# Substitutions in a minibinder against DNA polymerase-3 subunit chi

The target is DNA polymerase-3 subunit chi from Sphingosinicellaceae.

Target sequence: MIGAAPTSVGFYHCTRSRPFDVVPVLAGKAVEAGHRVLIHSADSGELDALDSHLWTYDPGSFLPHGRDNPAAQPIFLTDDFAPANGADLLISLGGKLPGDPAAFARVLYLFDGNDEDSLAAARAHWRALKAREGVEPVYWTQGEKGGWQKAG

Starting binder sequence: MSELERGLEELLERMRKHPKKMAQSIAYLLALLPRYKRAERKYEESKGSEDEEEARKEYEKYKRILEQKMKLVEKEVEEAEEEGEGEEGEEQ

Predicted starting complex, target first:
Amino acid sequence: MIGAAPTSVGFYHCTRSRPFDVVPVLAGKAVEAGHRVLIHSADSGELDALDSHLWTYDPGSFLPHGRDNPAAQPIFLTDDFAPANGADLLISLGGKLPGDPAAFARVLYLFDGNDEDSLAAARAHWRALKAREGVEPVYWTQGEKGGWQKAG
Amino acid sequence: MSELERGLEELLERMRKHPKKMAQSIAYLLALLPRYKRAERKYEESKGSEDEEEARKEYEKYKRILEQKMKLVEKEVEEAEEEGEGEEGEEQ
């Protein structure tokens, strides 16, 4: 029997956009691909701001989301890693990773490449995950046109 | 009850006739409504205070958001109604 595929943990090195501003595009693409999404931050003010941002960032968008009633939410915003809405994809905005990333099929770890502390934290997470079985860290950078390019 | 809220109630009534297709859209608008109502109440309570202008801007923002999302959903419900007219779904 072939073992289960490892969980992909994408490290999104944000340079031309802030992590906060990247979230709606990534969450939207995830939902289009059939995922349910958990968005994590330990900062409740950041979660409140993101909740509002998801309502307002694109007048033509339709991205159901919320901080309450997880069963109703294809996108659930929370300070807890438990996938209460049935999420199989995690977007980490607040600099933390779950103790067991394999609880998700995919993890997107967003960090501000222009902030020294955020970059250092991302590199520490990267090193820890490279040594860990069951996960596959993948590194993404922003190209000249703002799109994401796999770098390793 | 404002004209916007009356329009929302009418839209929700239409949507509820197509519950399988419209469930997510109903939940979406129902999640937005209390945010709009809270902003409206906060603006009304802020009149005459130093917070009035900020509260007014927040209220106007949520009013526009609610209007925009209702327009998106109205197109969807119109499509459901066109399909439902051929199926007679409620009588079964």

Every effect below comes from comparing predicted interfaces, so structures and outcomes alike are computed rather than measured.

## Binder helix 2 and the surface around target W55 and P64

Step 1 combines Y28W and I65Y, and predicted target binding is greatly diminished. In the starting design, which serves as the parent sequence, binder Y28 lies against target W55, F62 and P64, while I65 on binder helix 3 touches target T56. The variant cannot be placed reliably on the target. Both new side chains are larger, so crowding is plausible, but their effects cannot be separated.

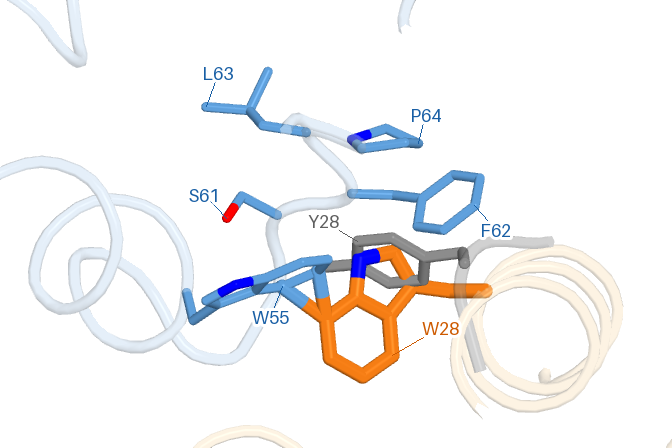
Y28W beside target W55, F62 and P64, with the old side chain in gray, the new one in orange and target residues in blue. The close-ups each come from a single predicted structure, whose polar contacts are dashed; the discussion ignores those that don't recur across predictions.

In step 2, the L32F variant's modelled grip on the target is much looser than before. Binder L32 rests against target W55, whereas phenylalanine yields no dependable bound arrangement. Aromatic rings often pair well with tryptophan, but this space may suit only the smaller leucine.

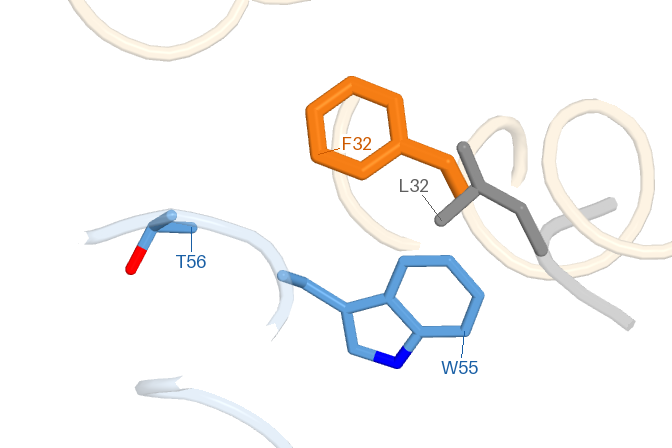
L32F with target W55 and T56.

Once R35N is introduced in step 3, the predicted interaction weakens sharply. Binder R35 forms a salt bridge with target D51 and lies along target W55; with asparagine, the binder's placement is uncertain. The short, neutral amide probably lacks both the charge for the first contact and the reach for the second.

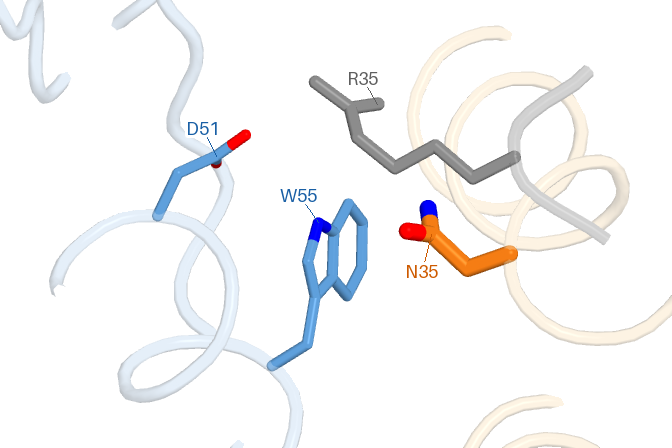
R35N with target D51 and W55.

In step 4, the model estimates that Q24L diminishes binding. Binder Q24 contacts target P64, and the leucine variant has no well-defined position on the target. A nonpolar side chain might seem a natural partner for proline, so the result suggests that glutamine's shape or polar tip matters.

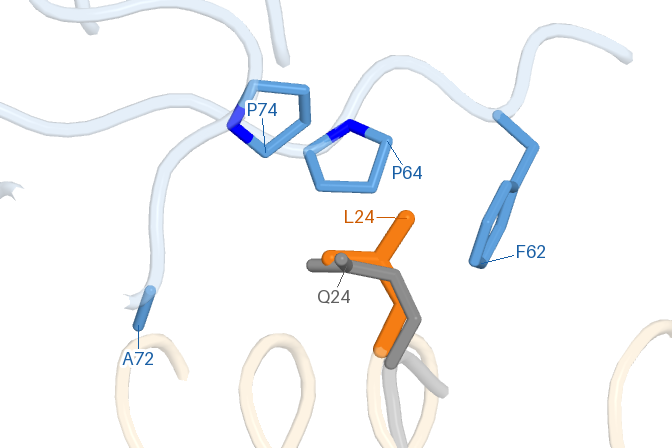
Q24L, laid onto the parent's pose, near target F62, P64 and P74.

Step 5 pairs Q24M with R35H; computed target binding is diminished. The parent's contacts with target P64, D51 and W55 cannot be traced in the variant, whose complex is uncertain. Histidine is shorter than arginine and mostly neutral, making it an unlikely salt-bridge partner, although methionine may share responsibility.

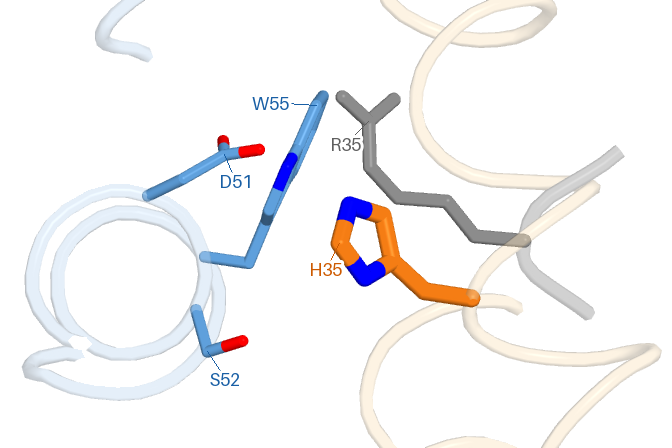
R35H with target D51, S52 and W55.

In step 6, the variant carrying Q24N and Y28L has a far looser predicted grip than the parent. No trustworthy complex emerges. Asparagine shortens the side chain facing target P64, and leucine removes the ring spanning target W55, F62 and P64, so either could cost packing.

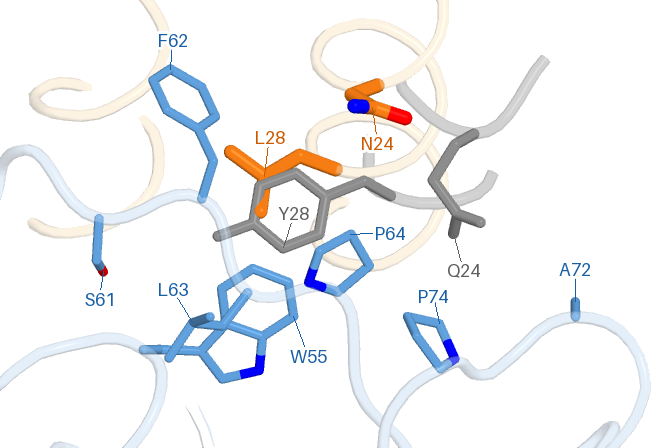
Y28L and Q24N near target W55, F62, P64 and P74.

Once Q24M and Y28I are introduced in step 7, the modelled interaction weakens greatly. The binding geometry is again unresolved. Branched isoleucine is unlikely to cover the target surface that binder Y28 spans, though this pair does not isolate its effect. The starting design remains the parent sequence.

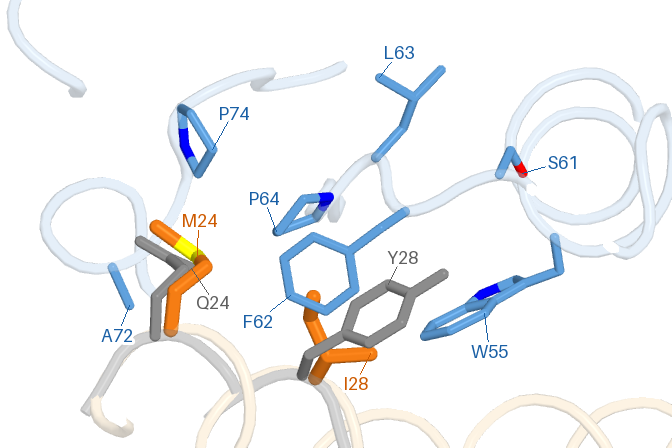
Y28I and Q24M, laid onto the parent's pose, near target W55, F62, P64 and P74.

## Binder helices 2 and 3 around target W55, T56 and P64

In step 8, the model estimates that K61L boosts binding substantially. Binder position 61, on helix 3, contacts target T56 both before and after. Leucine plausibly suits the threonine methyl group and avoids holding a charge at the interface. Elsewhere, binder Y28 gains a hydrogen bond to the backbone of target L63, and binder L72 shifts from target G60 to F62, so the benefit may extend beyond the substituted site. K61L enters the parent sequence.

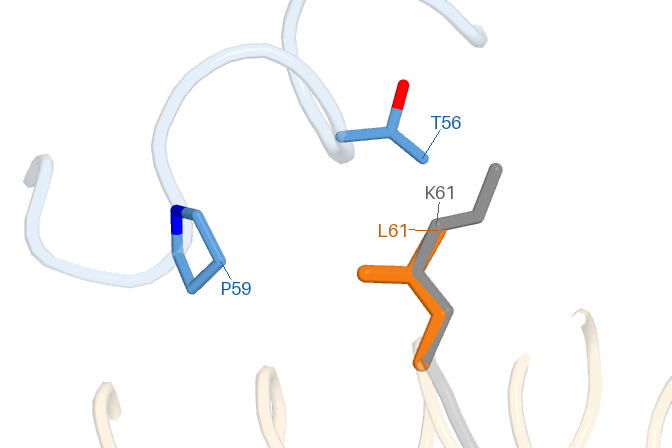
K61L with target T56 and P59, the old binder laid onto the new pose.

Step 9 combines Q24L and S25V on helix 2, and predicted target binding is reduced. Binder Q24 touches target P64 and P74 in this parent, whereas leucine touches target V31 and P64. Valine at binder position 25 turns a glancing contact with target F62 into fuller packing. Further contacts appear, including binder A27 with target P64, but binder Y28 loses its bond to the target backbone, and binder R35 and Y62 stop packing against target W55 and T56, respectively. The new contacts apparently do not repay those losses.

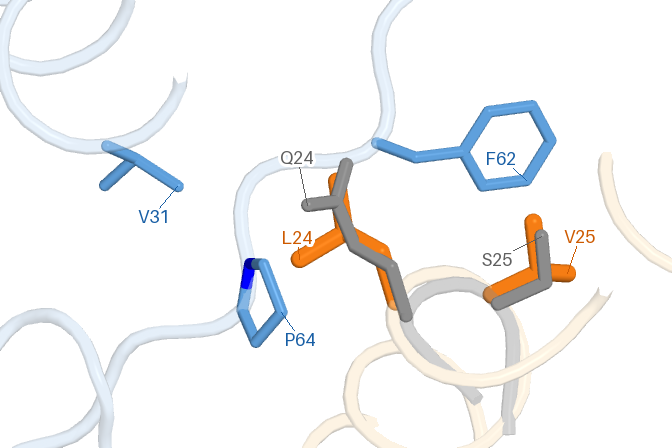
Q24L and S25V with target V31, F62 and P64, the old binder laid onto the new pose.

In step 10, the variant with A31V and R64H is expected to grip the target far more loosely. Position 31 on binder helix 2 meets target W55 as either alanine or valine. On helix 3, histidine settles against target P59, which binder R64 only grazes, and binder L72 adds a contact with target G60. These contacts do not explain the loss. Valine's bulk or poorer helix propensity could contribute, but neither substitution is tested alone.

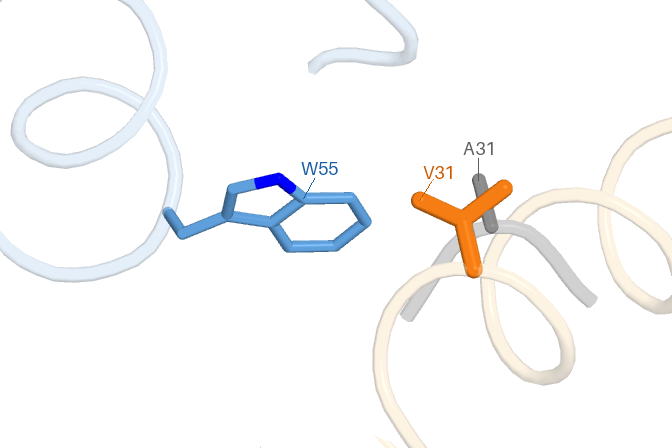
A31V beside target W55.

## The target loop from D58 to P64

Once K69N is introduced in step 11, the computed interaction weakens markedly. K69, on binder helix 3, hydrogen-bonds to the backbone of target D58, P59 and S61 and to the S61 side chain. Asparagine merely brushes target P59, S61 and F62. The bond from binder Y28 to target L63 also disappears, as does the contact of binder L72 with target F62. Lysine's long chain and ammonium group can reach several oxygens at once, which probably helps seat the binder on this loop.

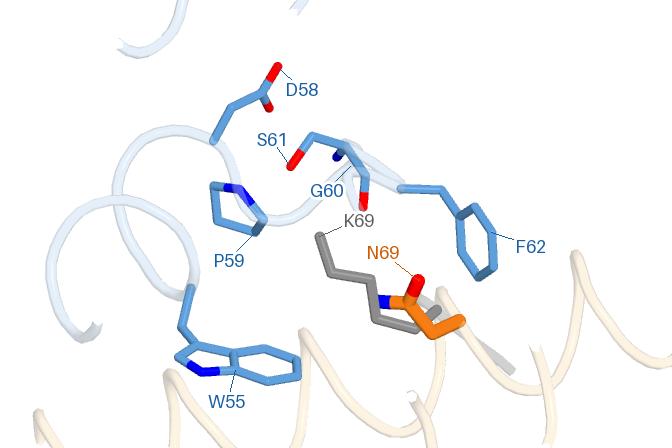
K69N with target W55 and residues D58 to F62.

In step 12, the model estimates that A27G leaves binding about the same. Neither alanine nor glycine at this helix 2 position makes a lasting target contact, consistent with the neutral result. Binder L72 moves from target F62 to G60, and the parent sequence is retained.

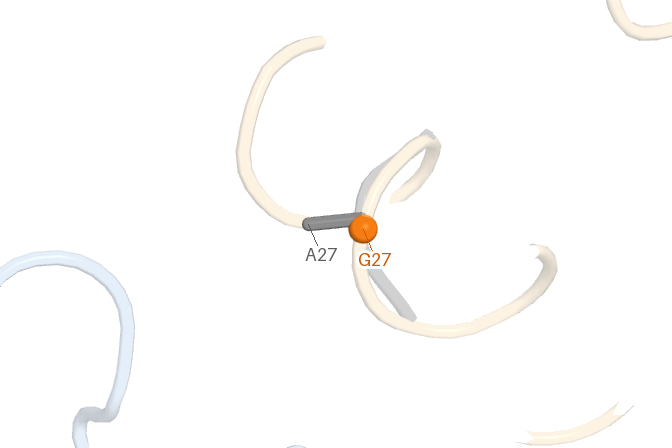
A27G, with no target residue close enough to be drawn.

Step 13 combines A27G with L72I; predicted target binding is enhanced. Binder position 27 still has no steady partner. Isoleucine keeps leucine's contact with target F62, and neighbouring binder V73 now joins it on that ring. Because A27G alone changes little, the gain probably comes from L72I, perhaps through a better fit around the phenylalanine, although it could depend on the glycine being present. Both substitutions join K61L in the parent sequence.

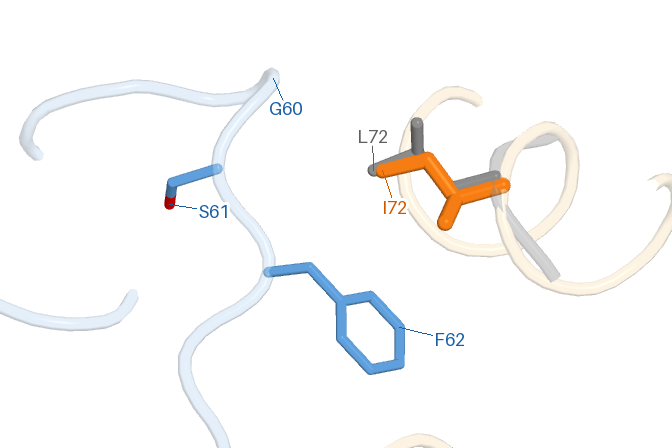
L72I with target G60, S61 and F62.

## Both binder helices along target S52 to P64

In step 14, the variant with L61H and Q68N has a much looser modelled grip than its parent. Binder position 61 still touches target T56, and binder position 68 still touches target P59, so the contacts offer no clear explanation. A preference for a nonpolar residue at 61 would fit both this result and leucine's advantage over lysine, but the shorter amide at 68 may also matter.

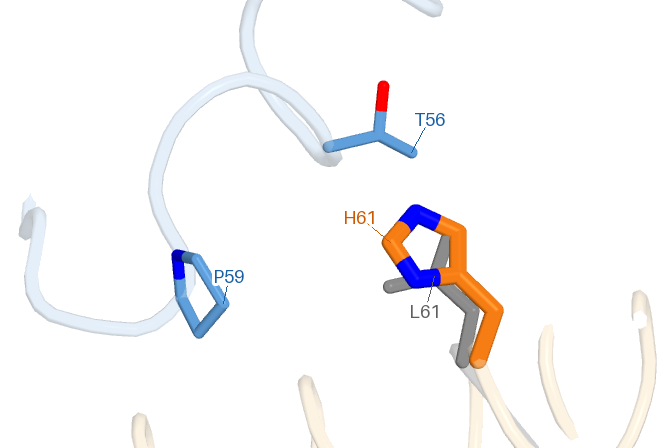
L61H with target T56 and P59.

Once Y28N and I72T are introduced in step 15, the predicted interaction weakens severely. In the parent, binder Y28 contacts target W55, F62, L63 and P64 and bonds to the L63 backbone, while binder I72 leans on target F62. The variant has no reliable placement. Two smaller polar residues presumably remove much of the hydrophobic cover around that phenylalanine, though their separate shares are unknown.

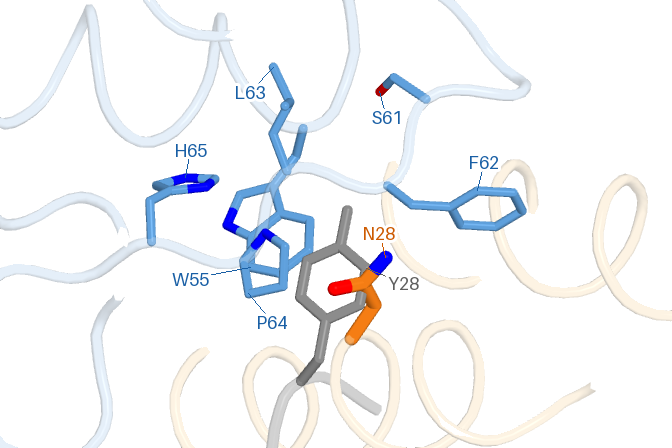
Y28N with target W55 and residues S61 to H65.

In step 16, the model estimates that Q68Y and K69R together diminish binding. Tyrosine trades glutamine's contact with target P59 for packing and a backbone hydrogen bond at target G60. Arginine keeps lysine's bonds to target D58 and S61, bonds to the backbone of W55 instead of P59, and lies against F62 instead of S61. Binder L61 also gains a contact with target P59. These plentiful contacts do not account for the decline; the larger side chains may simply fit the loop less comfortably.

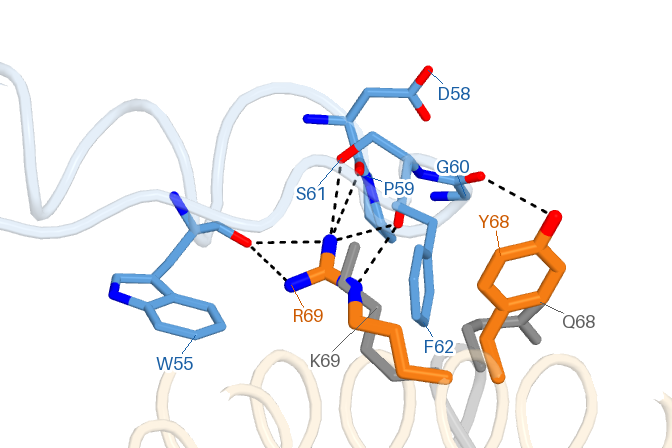
K69R and Q68Y with target W55 and residues D58 to F62.

Step 17 introduces Y62F, and computed target binding is greatly diminished. Both rings at this helix 3 position rest against target T56, leaving the loss unexplained by contacts. The only chemical difference is the hydroxyl group. Binder Y62 hydrogen-bonds to target S52 in the starting design, which suggests a polar role, although that bond is not seen in the current parent.

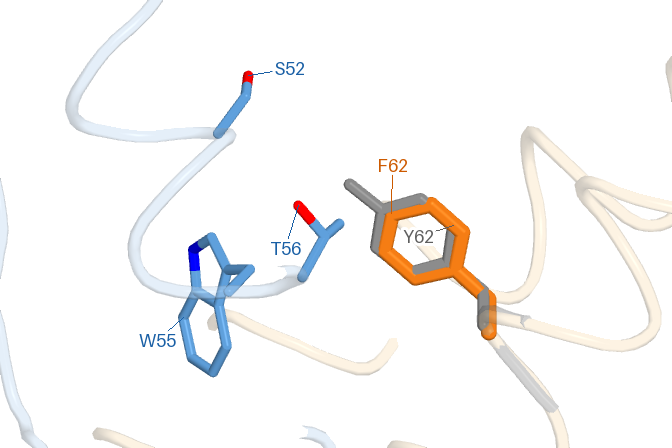
Y62F with target S52, W55 and T56.

## The whole interface

The best design is that of step 13, carrying A27G, K61L and L72I. Its interface is modelled with confidence, and it is predicted to bind far better than the starting design.

Final binder sequence: MSELERGLEELLERMRKHPKKMAQSIGYLLALLPRYKRAERKYEESKGSEDEEEARKEYELYKRILEQKMKIVEKEVEEAEEEGEGEEGEEQ

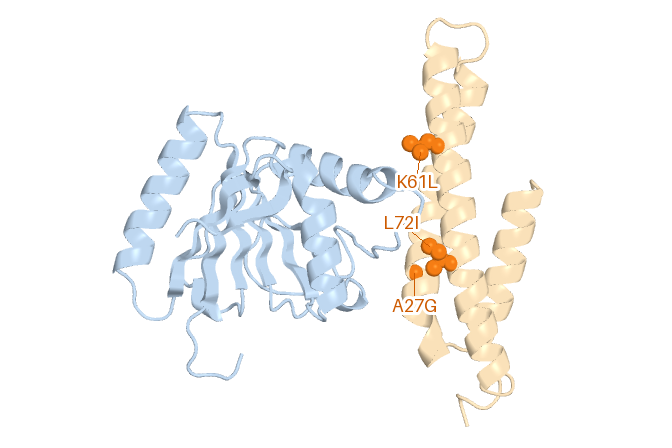
The final complex, with the target in pale blue, the binder in pale orange and side chains that differ from the start as orange spheres.

The predictions favor two binder helices covering target W55, T56 and the loop that follows. On helix 2, they favor tyrosine at 28 for broad packing and a bond to the target L63 backbone, alanine at 31 and leucine at 32 against target W55, arginine at 35 to reach target D51, and glutamine at 24 beside target P64. On helix 3, they favor nonpolar leucine at 61 and hydroxyl-bearing tyrosine at 62 against target T56, isoleucine at 65 and glutamine at 68 beside target P59, lysine at 69 to bond with the loop's oxygens, and branched aliphatic residues at 72 and 73 against target F62. The preferences at binder positions 28, 31, 65 and 68 rest on paired substitutions, and that at 73 on contacts alone.

The predictions disfavor shortening and neutralizing binder R35 or K69, placing a bulky ring at 32, replacing Q24 with leucine, or removing the Y62 hydroxyl. Every variant that replaces binder Y28 also fares much worse. Extra contacts alone are a poor guide here, as the predicted gains come from aliphatic substitutions that leave the salt bridge to target D51 and the lysine's bonds to the loop in place.